A minibinder against a caspase p20 domain

The starting design was an 83-residue minibinder that laid a strand along the target's sheet, rested a helix beside it, and wrapped its tail over a neighbouring surface. Its target was a caspase family p20 domain-containing protein.

Target sequence: MTSATLRSKKRALVIGIDQYVDKASTLQTCVADAIDLGKALREIKFEISQETNCSYTRFKEMTDNFMRTIQNGDFIVFYFAGHGLQSDDKNYLLSSDYC

Starting design: VSERVTVEVERTLRDDGDERRAREVRYRGPRTRAERLARILRRIREGLAEARDGLRNINVFVDAVDVPPEPDEDAIPLEELLQ

Co-folded model of the target and the binder:
Amino acid sequence: MTSATLRSKKRALVIGIDQYVDKASTLQTCVADAIDLGKALREIKFEISQETNCSYTRFKEMTDNFMRTIQNGDFIVFYFAGHGLQSDDKNYLLSSDYC
Amino acid sequence: VSERVTVEVERTLRDDGDERRAREVRYRGPRTRAERLARILRRIREGLAEARDGLRNINVFVDAVDVPPEPDEDAIPLEELLQ
Repeated sequence: MTSATLRSKKRALVIGIDQYVDKASTLQTCVADAIDLGKALREIKFEISQETNCSYTRFKEMTDNFMRTIQNGDFIVFYFAGHGLQSDDKNYLLSSDYC
Repeated sequence: VSERVTVEVERTLRDDGDERRAREVRYRGPRTRAERLARILRRIREGLAEARDGLRNINVFVDAVDVPPEPDEDAIPLEELLQ
């Protein structure tokens, strides 16, 4: 209990997506990577929120809720494994239902 | 060929939301799953040691597999997640 009065909460949202509507986009290890990171972070006392193979709508629900609940002093980790794009120095993430 | 690209974003904000530190690093990471996990955990441990009470310490890790085409409206901009 002692760390609660001296430290912010450690919170993580971990997301991994292997399965995509476009079957040619199927990946193999992203879900496992997210689960493995979540387990490792829990061992160092992170509060873990986890989602796998989520749609656009679920992705936004999870991330919006997670960001809204951040408090000053929190140590926050967001992890995503899956398809991503880079265009014009901007990074984009693809949910399972991307077409 | 699909290759993992890691994007690490670090932001440290004051209580009033003023940004004290921002950093974005993009690299093609180690090849094995274990090596990628170890690097992320090392970065998180380093961040914990540097974290300041009363500030928001936001750390983003994206292990992306490249996708060829231009983003369209269904792609999720990472910057919107950090708003």

All structures and binding outcomes here were predicted by computer, and none was measured. Each variant was built on the best design so far, called the template, and every change refers to the binder.

1. L37I+R56Q weakened the modelled interaction. In the helix, isoleucine still touched target L37 but lost D36, while on the strand, glutamine stayed against target I70 without arginine's hydrogen bond to N72. Either loss could have mattered.

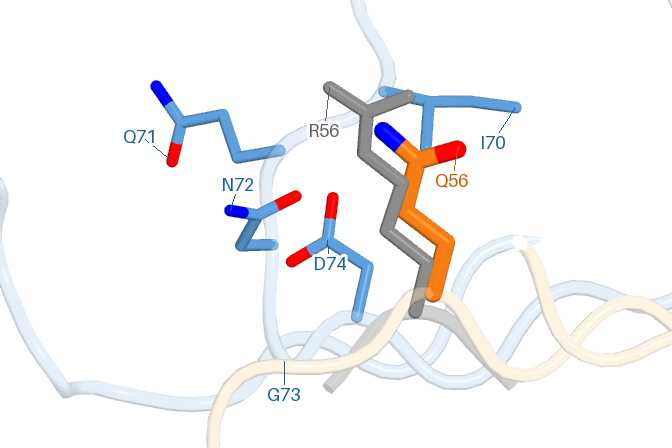
R56Q beside target I70 and N72, with the old side chain gray, the new one orange and target residues blue. Only one of the repeated predictions is pictured each time, with dashes for its possible hydrogen bonds; the text counts only contacts that most of the models share.

2. With D63F+I76F, the modelled interaction became far weaker. Binder D63 had hydrogen-bonded to target Y79, and binder I76 had nestled against target Y56, F59 and L93. The rings may have been too bulky, but the variant could not be placed reliably.

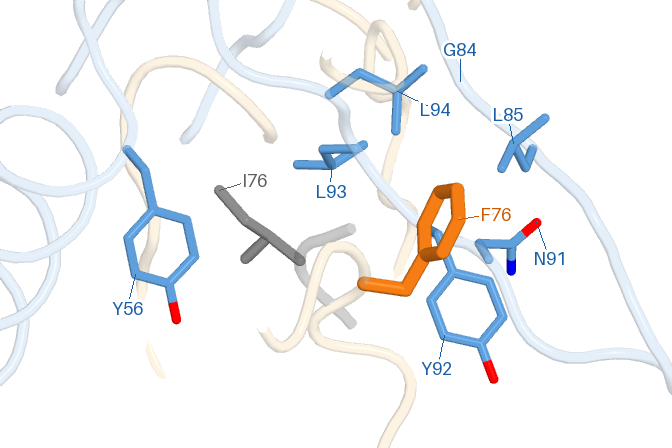
I76F laid onto the template's pose, near target Y56, Y92 and L93.

3. D15P+N59Q strengthened the modelled interaction and became the template. The loop proline touched target N72 without aspartate's hydrogen bonds. Glutamine kept the backbone pairing with target I76 and F78 but dropped a side-chain bond. These contacts do not explain the gain.

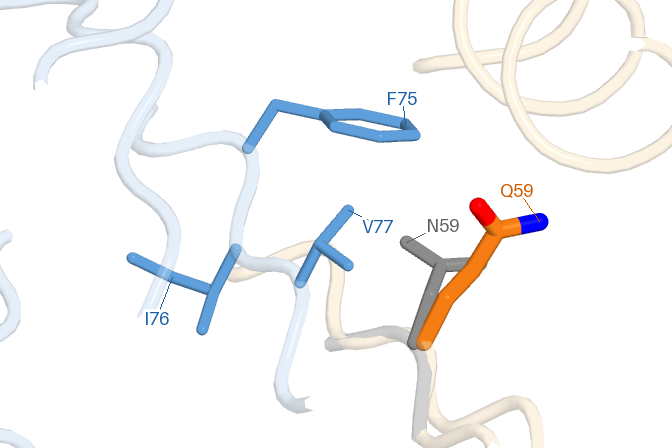
N59Q beside target F75, I76 and V77.

4. P15D+D63E gave a weaker modelled interaction. Aspartate regained a hydrogen bond to target N72, and glutamate kept its predecessor's contacts, still near the like charge of target D33. Losing proline's rigidity or lengthening the acid may have been costly.

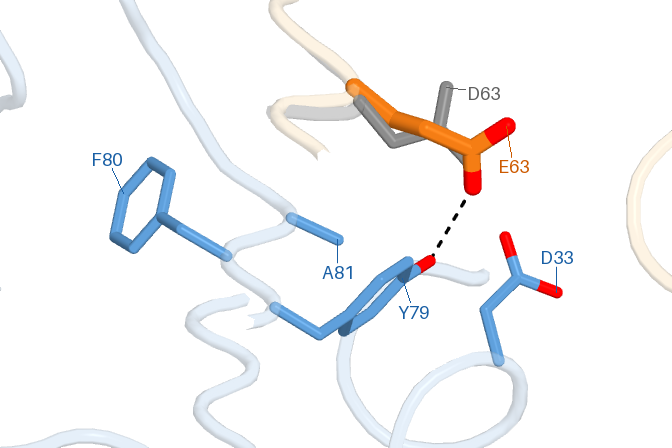
D63E near target D33, Y79 and A81.

5. After L41E+A75R, the modelled interaction was weaker. Arginine touched target Y92 as alanine had, but helix positions 41 and 37 both lost target L37. A charge probably suited that hydrophobic patch poorly, although it was not tested alone.

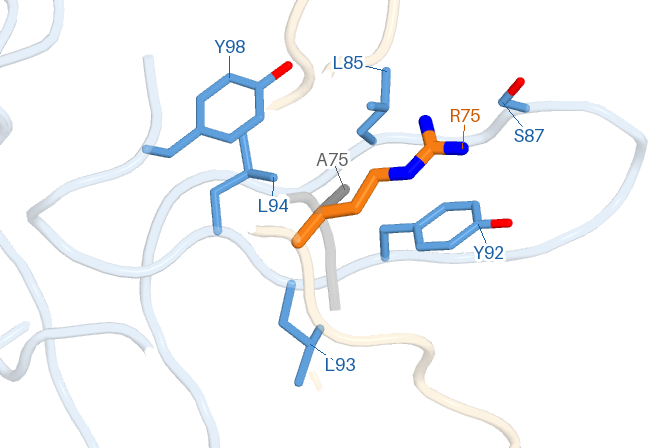
A75R near target Y92 and Y98.

6. G47V+D66Q left the modelled interaction about the same, so the template stood. Valine gained contact with target F75 while binder A51 lost it, perhaps an even trade. Glutamine, like aspartate, only grazed the target around G84.

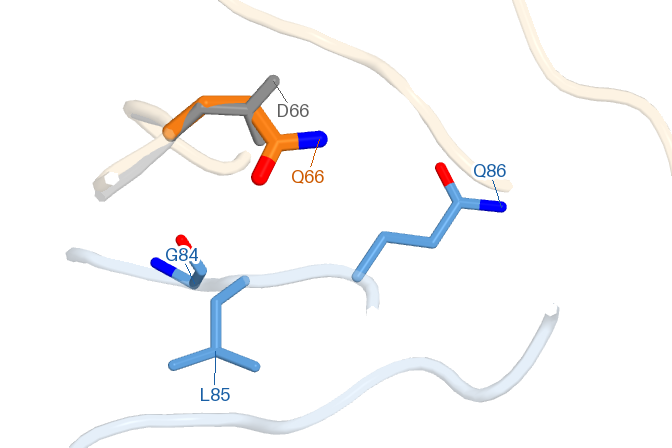
D66Q alongside target G84, L85 and Q86.

7. G54S+F61V made the modelled interaction weaker. Position 54 remained peripheral. Valine preserved the strand pairing and contact with target Y79 but no longer reached V77, suggesting that the ring had filled useful space.

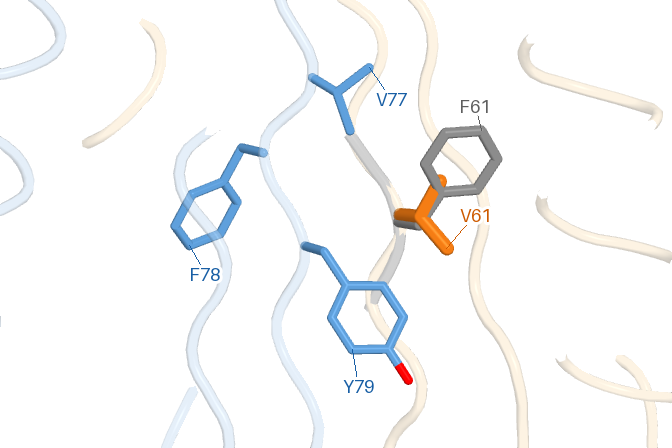
F61V beside target V77, F78 and Y79.

8. R33F+L37I weakened the modelled interaction. Binder R33 had formed salt bridges with target D33 and D36 and a hydrogen bond to A32, whereas phenylalanine merely lay against the acids. Isoleucine again lost target D36. That acidic patch plausibly prefers a positive partner.

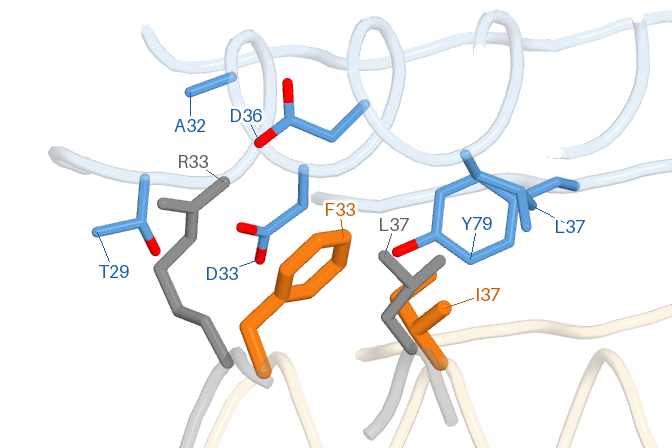
R33F+L37I near target D33, D36 and L37.

9. With E24V+F61M, the modelled interaction weakened sharply. Valine gave up a hydrogen bond from the binder's second strand to target N91. Methionine retained the backbone pairing but lost the ring's contacts with target V77 and Y79. Both losses may have contributed.

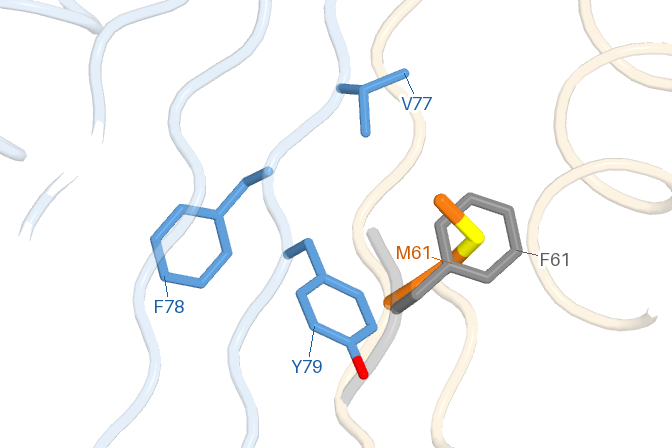
F61M beside target V77, F78 and Y79.

10. I44V+P69R produced a stronger modelled interaction, and both changes were carried forward. Valine kept the helix against target L41 and F46 but lost V77. Proline had only brushed target L85, whereas arginine reached Y98. Binder D72 and A75 also gained contacts with that tyrosine, and binder E70 bonded to target S87. A better-seated tail is a plausible explanation, though neither change was isolated.

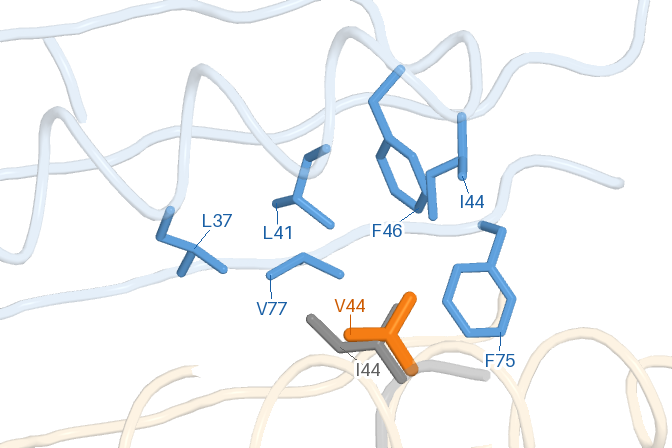
I44V among target L41, F46 and V77.

11. P15D+A51P left the modelled interaction weaker. Aspartate restored a hydrogen bond to target N72, while proline, just beyond the helix, lost alanine's contact with target F75. Both returns to D15 had now fared poorly, though each had a companion change.

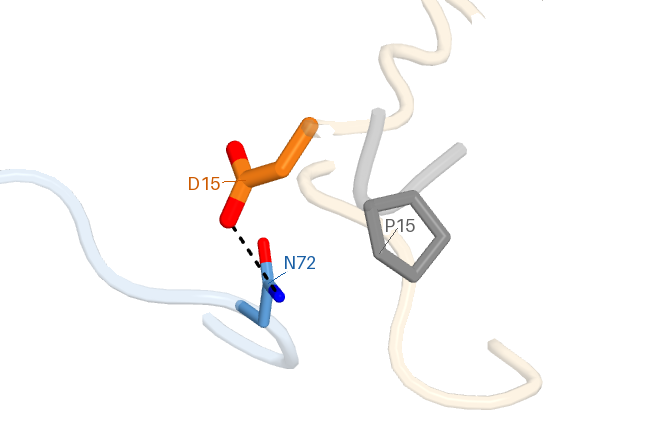
P15D beside target N72.

12. Under F61R+P77R, the modelled interaction weakened. Binder R61 lost the ring's contact with target V77, and binder R77, still touching target Y92, approached the positive K90. Poorer hydrophobic contact and charge repulsion were both possible causes.

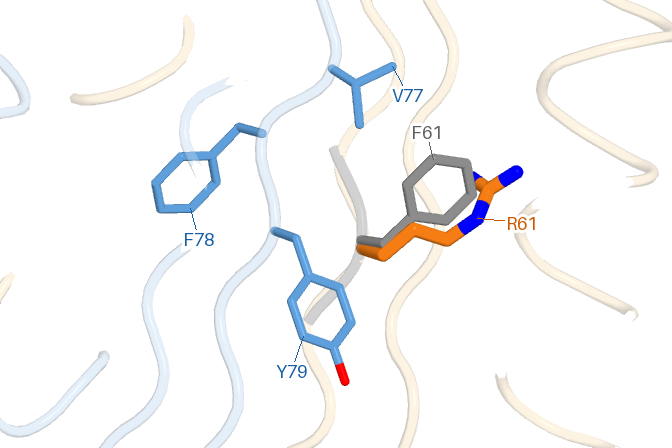
F61R beside target V77, F78 and Y79.

13. R69H+I76T reduced the strength of the modelled interaction. Histidine still touched target Y98, although binder D72 lost a hydrogen bond there. Threonine kept its backbone bond and contact with target F59 but lost the packing against Y56 and L93, perhaps being too small and polar.

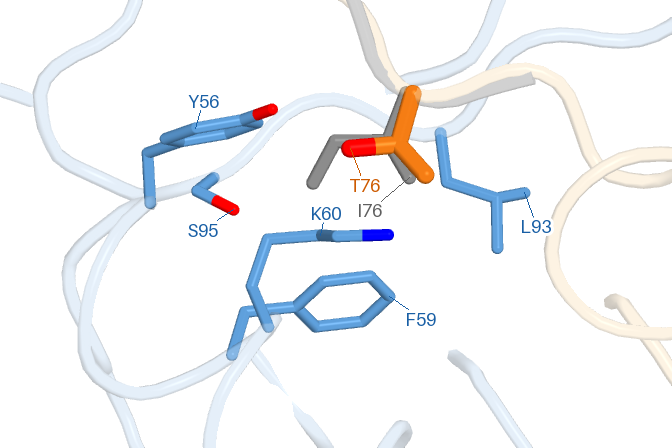
I76T near target Y56, F59 and L93.

14. G54A+N57P made little difference to the modelled interaction and was not kept. Position 54 lost only glancing contacts. Proline, lacking an amide hydrogen, dropped the backbone bond to target D74 but held the one to I76, so this end of the strand seemed tolerant.

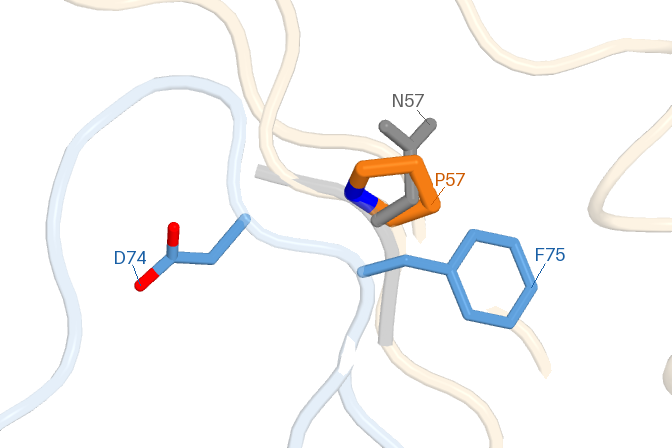
N57P beside target D74 and F75.

15. With V67I+E70S, the modelled interaction held about steady, and the template stayed. In the tail, isoleucine added contact with target L85, while serine lost the hydrogen bond to target S87. The effects may have cancelled, or both been small.

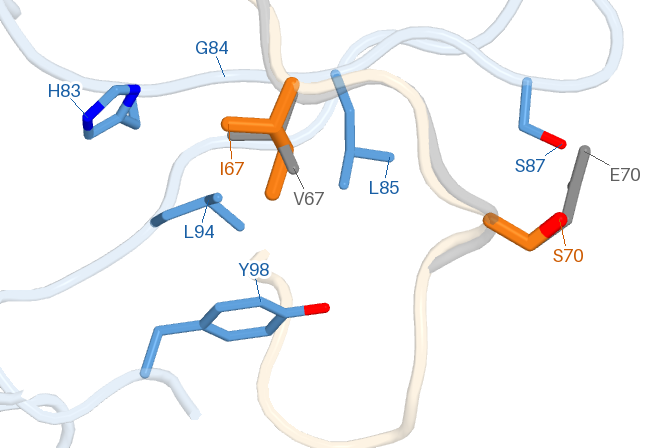
V67I+E70S near target H83, L85, S87 and L94.

16. G54N+I76D made the modelled interaction much weaker. Position 54 still only skimmed the target, but aspartate lost all of isoleucine's steady contacts, including the backbone bond to target L93. A charge was probably ill suited to this hydrophobic site.

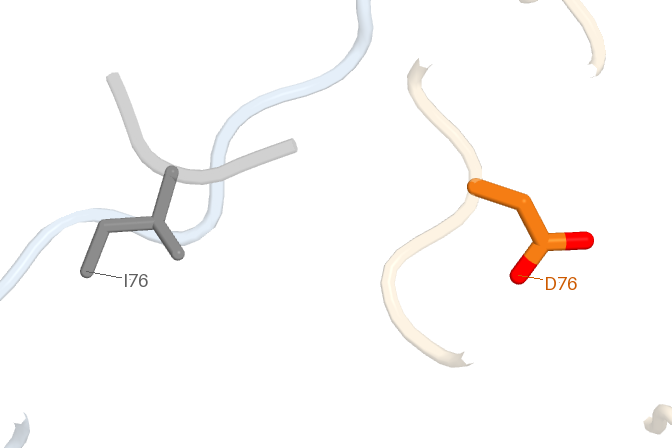
I76D, with the old binder laid onto the new pose.

17. V44I+Q59D yielded a weaker modelled interaction. Isoleucine recovered target V77, while aspartate kept the strand pairing but lost glutamine's contact with target F75. The extra helix contact either did not help or was outweighed.

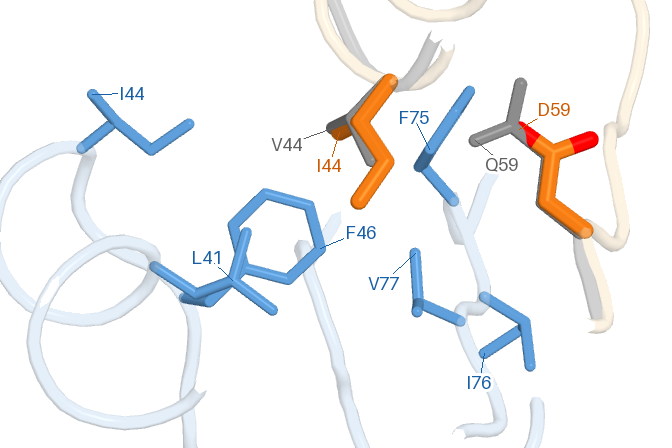
V44I+Q59D near target L41, F46, F75 and V77.

18. Following N57A+V67E, the modelled interaction grew weaker. Alanine preserved asparagine's contacts. Glutamate touched target L85 but surrendered H83, L94 and the backbone bond to G84. That suggests position 67 needs a hydrophobic residue, although binder A51, L55 and R56 also lost contacts.

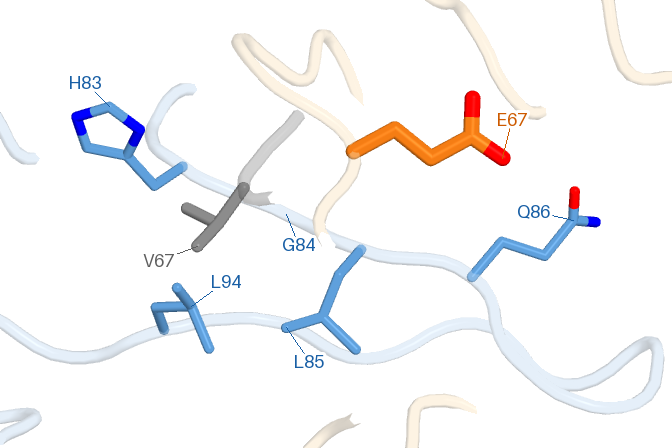
V67E among target H83, G84, L85 and L94.

19. A64S+D66Q made the modelled interaction stronger and was kept. Serine, like alanine, made only light contact, but glutamine now lay against target Q86 and hydrogen-bonded to its backbone. Binder D63 also no longer sat close to the like charge of target D33. D66Q had brought no gain alongside G47V on an earlier template, so serine or the altered surroundings probably mattered.

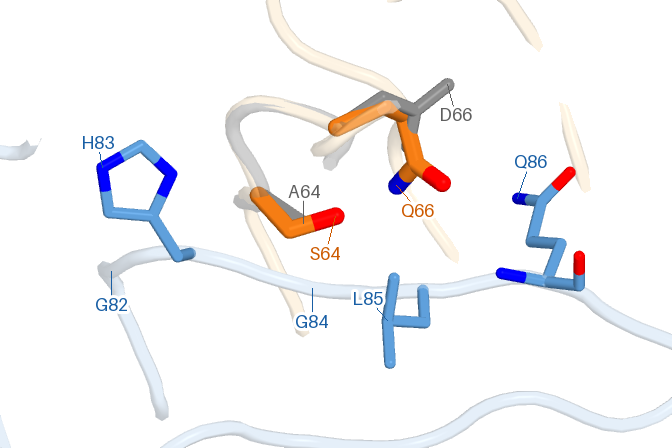
A64S+D66Q alongside target G82 through Q86.

That variant was the best overall, carrying D15P+I44V+N59Q+A64S+D66Q+P69R. Its modelled interaction was far stronger than the starting design's, and its interface was predicted with confidence.

Final design: VSERVTVEVERTLRPDGDERRAREVRYRGPRTRAERLARILRRVREGLAEARDGLRNIQVFVDSVQVPREPDEDAIPLEELLQ

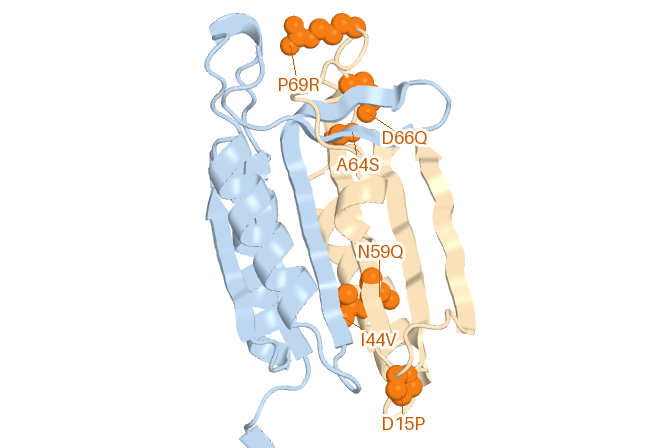
The final complex, with the target pale blue, the binder pale orange and side chains that differ from the start as orange spheres.

The predictions favored a binder whose residues 57 to 67 paired backbone to backbone with target D74 to G84, supported by well-fitting hydrophobic side chains. These were phenylalanine at 61 over target V77 and Y79, valine or isoleucine at 67 against target H83 and L94, and isoleucine at 76 against target Y56, F59 and L93. On the helix, they favored arginine at 33 facing the target's acids, leucines at 37 and 41, and valine at 44. The best combination also had proline at 15, glutamine at 59 and 66, serine at 64, and arginine at 69 reaching target Y98.

Because changes came in pairs, these preferences remain inferences. The predictions argued against acids at binder positions 41, 59, 67 and 76, against replacing the ring at 61 or the positive charge at 33, and against placing phenylalanines at 63 and 76 together.